Scientist: The target is the DUF438 domain-containing protein, and the binder is a 70-residue minibinder.
Target sequence: MPVDITFVDENDEVRYFSGAKHRIFARSKAIIGRTVQNCHPKESVHIVNAIVEAFKAGEKDHADFWIPIRDRFIHIRYFALRDANGTYKGTIEVSQDVTEIRHLQGQKRLLDW
Starting binder sequence: DSSSDSDSDERFAAALKAFGRYIIKFEETGNRNAEDFEDAFESYLRRKFGGDDDLFSLFAELFRDFLEQQ

Predicted structure:
Amino acid sequence: MPVDITFVDENDEVRYFSGAKHRIFARSKAIIGRTVQNCHPKESVHIVNAIVEAFKAGEKDHADFWIPIRDRFIHIRYFALRDANGTYKGTIEVSQDVTEIRHLQGQKRLLDW
Amino acid sequence: DSSSDSDSDERFAAALKAFGRYIIKFEETGNRNAEDFEDAFESYLRRKFGGDDDLFSLFAELFRDFLEQQ
């Protein structure tokens, strides 16, 4: 399952992104150490800021969005990371291509193999 | 033993949060003992999901990928 995962620390700096093989959104290792704001399009950065600020304030622990990109449909989720004391330690951003899942219909409850 | 879509999302979120916690703990040591952290995280995943689960395979690979970036 192709997923793009990005970990941003409590200082808004990118610390990790999942490997370049088969990424939904291309990334280079040059983004390590840059702020999450510098890694997002100008059109969406205010949304990322609002999410991170809500996480830092302890008001929310999760947010999600979904957008069409060309012939694919992408689900994007944000999760607050906290230590055992509840202290904000960063944000994980997860992007998944859900195009094929979105086309599933009805139910499948039986094995077909 | 629940099979709803929300339960699948909850399992993914749990694995993702554990991934984040292990990253945080590893970085708190100054990026030391990578093999111990890899073994510990894989043991956690195996206990929670089993070794044949897609989430185990995905997150074990992601953690190895993270360590290789360090």
């Amino acid at each position: 399952m192709p997923v793009d995962i990005t970990f941003v620390d409590e200082n808004d700096e990118v610390r990790y992104f999942s490997g370049a093989k088969h990424r939904i959104f291309a990334r280079s290792k040059a983004i390590i150490g840059r702020t999450v704001q510098n890694c997002h399009p100008k059109e969406s950065v205010h949304i990322v800021n609002a999410i991170v600020e809500a996480f830092k304030a302890g008001e929310k622990d999760h947010a999600d969005f979904w957008i069409p990109i060309r012939d694919r449909f992408i689900h994007i989720r944000y999760f607050a990371l906290r230590d055992a004391n509840g202290t904000y330690k960063g944000t994980i951003e997860v992007s998944q291509d859900v195009t094929e899942i979105r086309h599933l219909q009805g139910q499948k409850r039986l094995l077909d193999w | 033993d629940s099979s709803s879509d929300s339960d699948s999302d909850e399992r993914f979120a749990a694995a993702l949060k554990a991934f984040g916690r292990y990253i945080i703990k590893f970085e708190e040591t100054g990026n030391r003992n990578a093999e111990d952290f890899e073994d510990a995280f894989e043991s956690y995943l195996r206990r929670k999901f089993g070794g044949d689960d897609d989430l185990f395979s995905l997150f074990a690979e992601l953690f190895r990928d993270f360590l290789e970036q360090q």
Whether a substitution strengthens binding, weakens it or leaves it alone is a computed judgment here, and the structures are computed models too; nothing has been measured. Take I24V first, in the binder's helix 1. What does it do?

Colleague: It makes next to no difference to computed binding, so the parent sequence keeps I24. The isoleucine rests against the target's L81 and the carbon chain of K89, while V24 keeps only the K89 contact. Valine is one carbon smaller but just as greasy, which may be why so little changes.

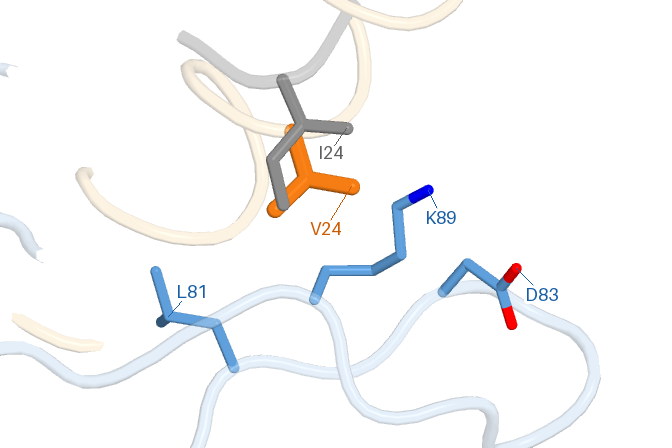
Close-up of I24V, with the old side chain in gray, the new one in orange and the target's L81, D83 and K89 in blue. The close-ups each come from a single predicted structure, whose polar contacts are dashed; a bond that most other predictions lack is treated as absent in the text.

Scientist: Next is L58F, in helix 3 of the binder.

Colleague: Computed binding goes up, and F58 joins the parent sequence. Both side chains lie against the target's V3, and with phenylalanine in place the binder's L62 also touches the target's Y16. A larger nonpolar side chain probably covers more of the greasy surface around V3.

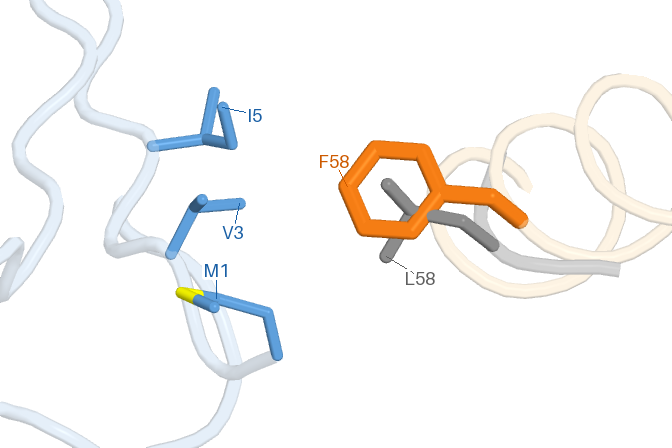
Close-up of L58F beside the target's M1, V3 and I5.

Scientist: Now two substitutions together, K17I+E27F, both in helix 1.

Colleague: The pair comes out ahead in the prediction, and both are carried forward. K17 has only a marginal contact with the target's L81, whereas I17 sits against F79. E27 forms a salt bridge with the target's R15; F27 gives that up and lies against F7 and R15 instead. Elsewhere, the binder's I24 gains F7 and L62 loses Y16. One reading is that nonpolar contact here outweighs the lost charge pair, but the two substitutions are not separated, so neither can claim the gain.

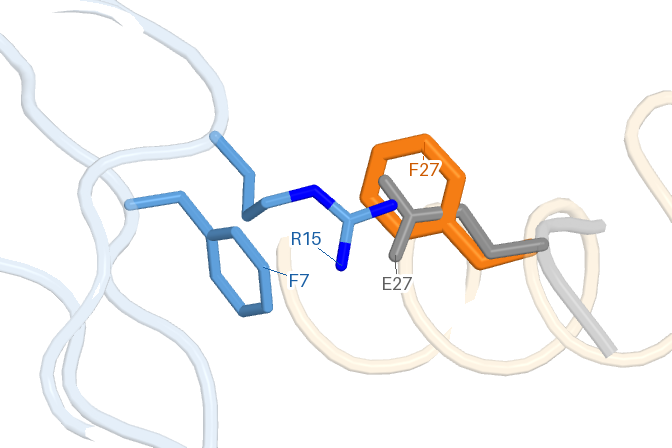
Close-up of E27F beside the target's F7 and R15.

Scientist: What about F66I, in helix 3?

Colleague: It is expected to hurt, and badly, so F66 stays. The phenylalanine lies against the target's Y16. I66 still reaches Y16 and adds F7, but the neighbors shift: the binder's F12 and L16 both lose V94, and F19 trades Y16 for F7. Isoleucine is greasy but has no ring, so the likely loss is an aromatic partner for Y16.

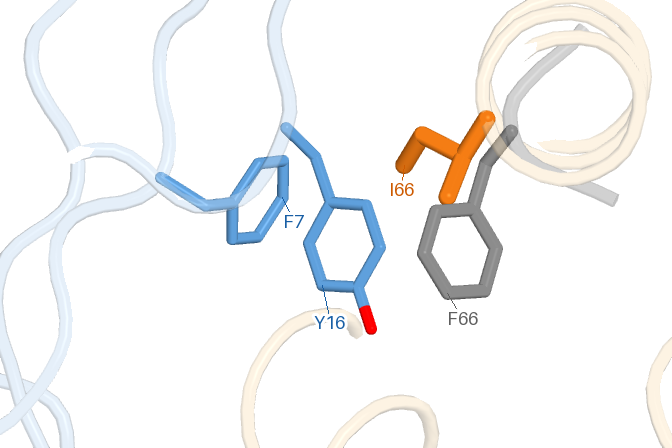
Close-up of F66I beside the target's F7 and Y16.

Scientist: Back to position 24 in helix 1, this time with I24D.

Colleague: This variant is computed to be strongly unfavorable, and the parent sequence keeps isoleucine. I24 now touches the target's F7, L81 and K89. The model doesn't place the aspartate variant reliably, so its own contacts can't be read. A likely reason is that a charged side chain suits a spot beside F7 and L81 poorly, even with the positive K89 close by.

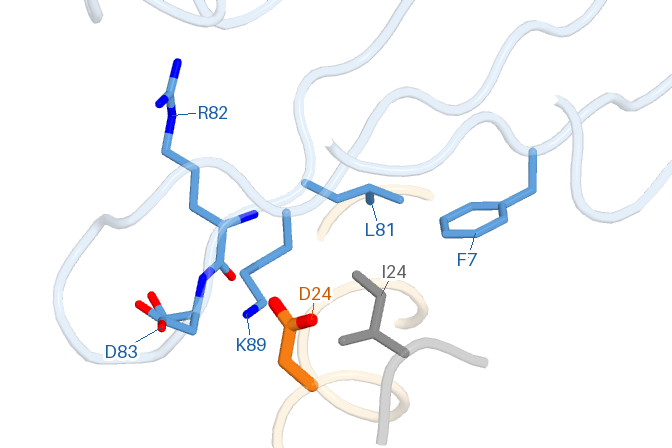
Close-up of I24D, laid onto the earlier design's pose, with the target's F7, L81, R82, D83 and K89.

Scientist: And L16M, also in helix 1?

Colleague: Computed binding holds level, so L16 is kept. Leucine and methionine touch the same four target residues: I5, F79, I92 and V94. The binder's F12 does lose a contact with M1, at no visible cost. Both side chains are nonpolar and similar in size, which fits the result.

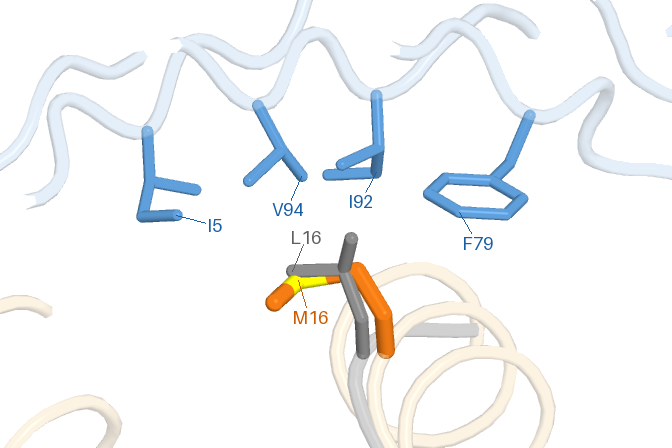
Close-up of L16M beside the target's I5, F79, I92 and V94.

Scientist: Then D65Y, in helix 3.

Colleague: Computed binding goes down sharply, and D65 remains. The aspartate's side chain hydrogen-bonds to the target's Y16 and to the backbone of G19. With tyrosine there is no dependable pose to compare. The loss plausibly comes from removing the small, charged group that makes both bonds.

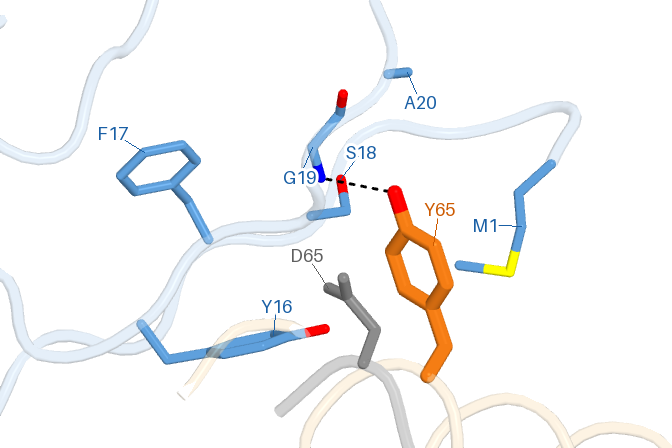
Close-up of D65Y beside the target's M1, Y16, F17, S18, G19 and A20.

Scientist: Position 65 again, now with a helix 1 change alongside it: F12W+D65V.

Colleague: The pair falls far behind in the prediction, and neither substitution is kept. In the parent sequence, F12 lies against the target's M1 and V94, while D65 bonds to Y16 and the backbone of G19. The variant's pose is too uncertain to show what replaces those contacts. Valine can't make the aspartate's hydrogen bonds, which may explain part of the drop, but F12W isn't tested alone, so its share is unknown.

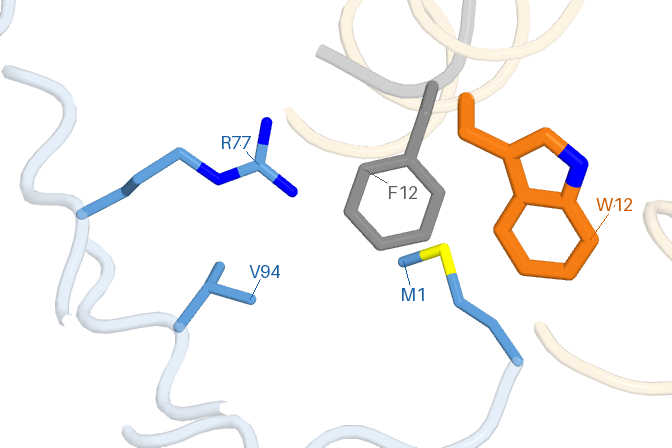
Close-up of F12W beside the target's M1, R77 and V94.

Scientist: How does A13V do, in helix 1?

Colleague: It is computed to be favorable, so V13 enters the parent sequence. Alanine and valine both sit against the target's F79, and the list of contacts is otherwise unchanged. Valine is larger and still nonpolar, so it probably covers more of that ring.

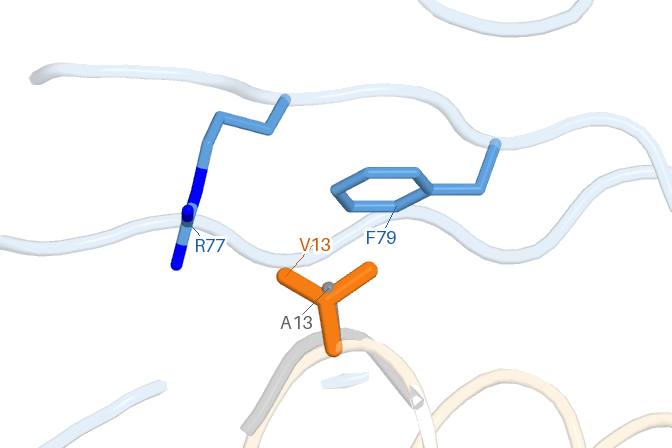
Close-up of A13V beside the target's R77 and F79.

Scientist: I23L, further along the same helix?

Colleague: The prediction barely separates it from the parent sequence, which keeps I23. Isoleucine touches the target's F7; leucine touches F7 and also Y16. The extra contact brings no computed gain, perhaps because the two side chains are equal in size and equally greasy.

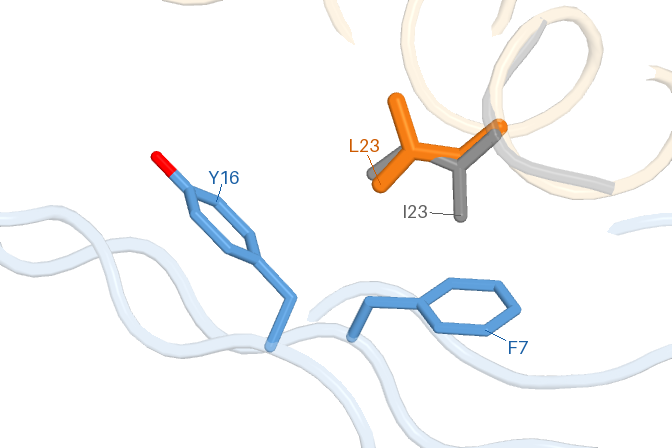
Close-up of I23L beside the target's F7 and Y16.

Scientist: Position 66 in helix 3 comes up again, with F66Q.

Colleague: It is expected to hurt a great deal, and the phenylalanine stays. On paper Q66 looks well connected: it still touches the target's Y16, and its side chain adds a hydrogen bond to the backbone of F17. Around it, though, the binder's F19 loses Y16 and I92, and D65 loses its hydrogen bond to Y16, while L62 picks up S18. As with isoleucine here, the aromatic ring is gone, and the new polar bond doesn't seem to make up for it.

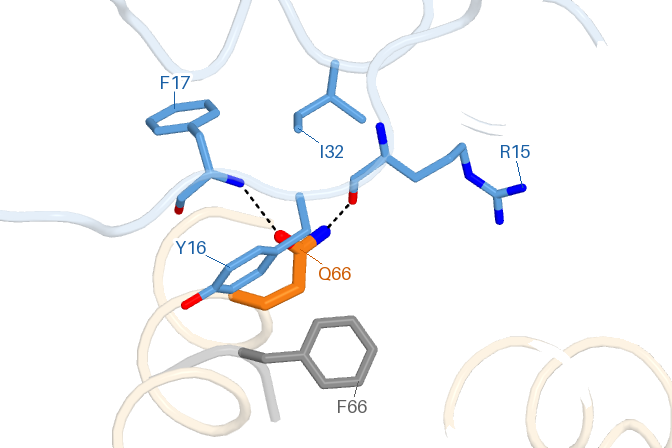
Close-up of F66Q beside the target's R15, Y16, F17 and I32.

Scientist: Next, R21N+I24V, both in helix 1.

Colleague: Together they leave computed binding about where it was, and neither is adopted. R21 has only fleeting contact with the target's L81 and R82, and N21 is no different. V24 keeps F7 and K89 but drops L81. That agrees with the earlier I24V result: trimming one carbon from a greasy side chain seems tolerable here.

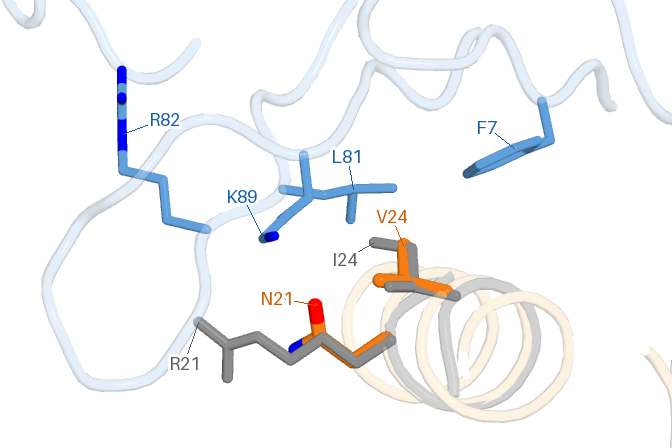
Close-up of R21N and I24V beside the target's F7, L81, R82 and K89.

Scientist: What of F27L, at one of the helix 1 positions changed earlier?

Colleague: It neither helps nor hurts noticeably in the prediction, so F27 stays. Phenylalanine touches the target's F7 and R15, and leucine keeps only R15. Since leucine is also nonpolar, a greasy side chain may be enough here without a ring.

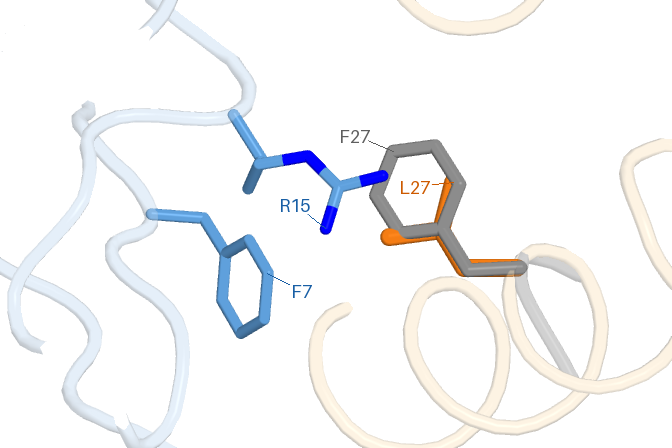
Close-up of F27L beside the target's F7 and R15.

Scientist: And R21N+D39A, which pairs helix 1 with helix 2?

Colleague: No real change is computed, and the parent sequence stands. Position 21 only grazes L81 and R82 of the target with either residue. Position 39 has no lasting contact with the target before or after, so there is little at either site for binding to depend on.

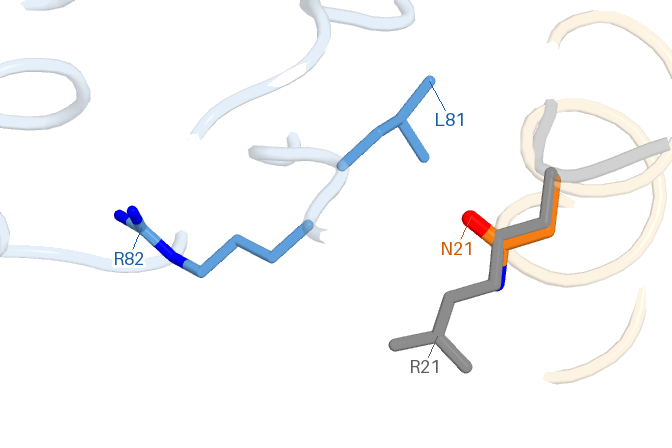
Close-up of R21N beside the target's L81 and R82.

Scientist: D65M, in helix 3?

Colleague: This one comes out behind, clearly though less drastically than the other variants at 65, and D65 is retained. The aspartate touches the target's Y16 and hydrogen-bonds to it and to the backbone of G19. M65 has no lasting contact with the target, although the binder's I17 gains L81. Methionine has no charged group to replace those bonds, the same shortfall as with tyrosine and valine.

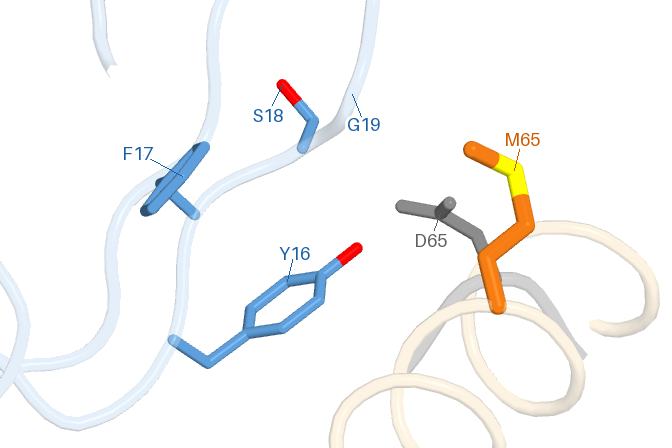
Close-up of D65M beside the target's Y16, F17, S18 and G19.

Scientist: Q69R, near the end of helix 3?

Colleague: Computed binding stays flat, and Q69 is kept. Both side chains lie against the target's Y16 and hydrogen-bond to the backbone of F17. The binder's D65 loses its bond to the backbone of G19, yet the prediction hardly moves. Arginine is long and polar like glutamine, so it can probably do the same job.

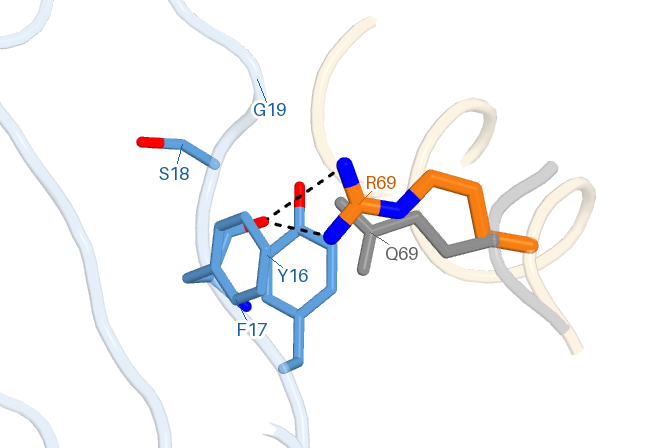
Close-up of Q69R beside the target's Y16, F17, S18 and G19.

Scientist: Now V13I+R21H, both in helix 1.

Colleague: The pair is computed to be neutral, so V13 and R21 remain. I13 touches the target's F79 just as valine does. H21 settles against L81, and its side chain hydrogen-bonds to the backbone of R82, more than arginine manages. None of this registers as a gain, and the contacts don't say why.

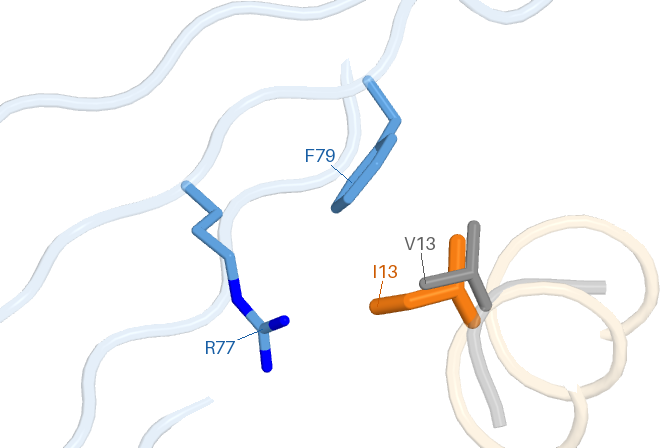
Close-up of V13I beside the target's R77 and F79.

Scientist: And R21K, at that same helix 1 position?

Colleague: It is level with the parent sequence, which goes unchanged. Lysine, like arginine, only brushes the target's L81 and R82. The positive charge is the same and the contact is slight either way, so little difference would be expected.

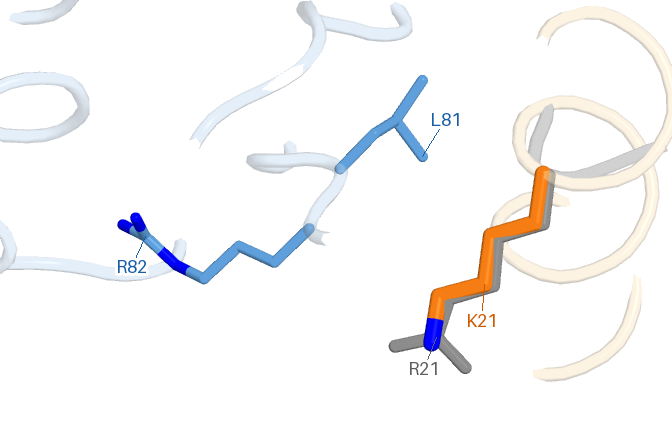
Close-up of R21K beside the target's L81 and R82.

Scientist: Which sequence is the overall best, then?

Colleague: The parent sequence as it now stands, which carries A13V, K17I, E27F and L58F. Its computed binding is far better than the starting design's, and its modelled interface is a confident one.
Final binder sequence: DSSSDSDSDERFVAALIAFGRYIIKFFETGNRNAEDFEDAFESYLRRKFGGDDDLFSFFAELFRDFLEQQ

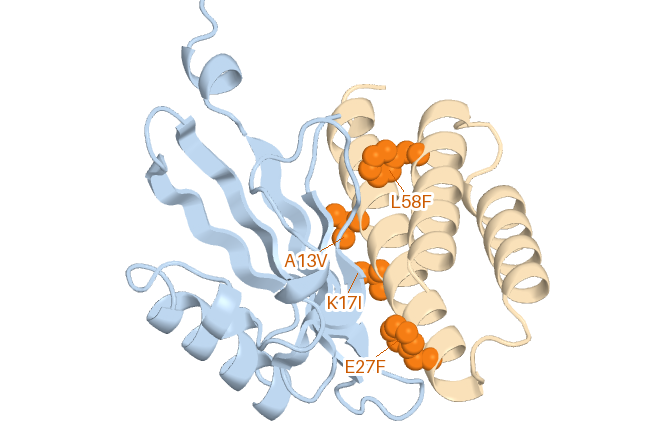
The whole final complex, with the target in pale blue, the binder in pale orange and the side chains that differ from the start as orange spheres.

Scientist: So what does this target want from a binder?

Colleague: The predictions favor a greasy face on helix 1, set against the target's nonpolar strand residues. L16 sits at its center, on I5, F79, I92 and V94, and methionine serves there equally well. Position 13 favors valine over alanine against F79, with no sign that isoleucine adds more. Positions 23 and 24 need nonpolar side chains near F7, and their exact shape matters little, but a negative charge at 24 is predicted to be very costly. Position 27 accepts phenylalanine or leucine beside R15. Its switch away from glutamate was only seen together with K17I, so the credit for that gain stays shared.

Helix 3 is more particular. Position 58 favors phenylalanine over leucine by V3. F66 appears to need its aromatic ring against Y16, since both isoleucine and glutamine do far worse. D65 should stay an aspartate that hydrogen-bonds to Y16 and the backbone of G19: every variant replacing it loses, though one also changes F12. Position 69 wants a long polar side chain that reaches the backbone of F17, and glutamine or arginine will do.

Position 21 is a poor place to look for gains, as nothing tried there shifts the prediction. The main things to avoid are a charge placed among the greasy contacts at 24, and the loss of either the ring at 66 or the acid at 65.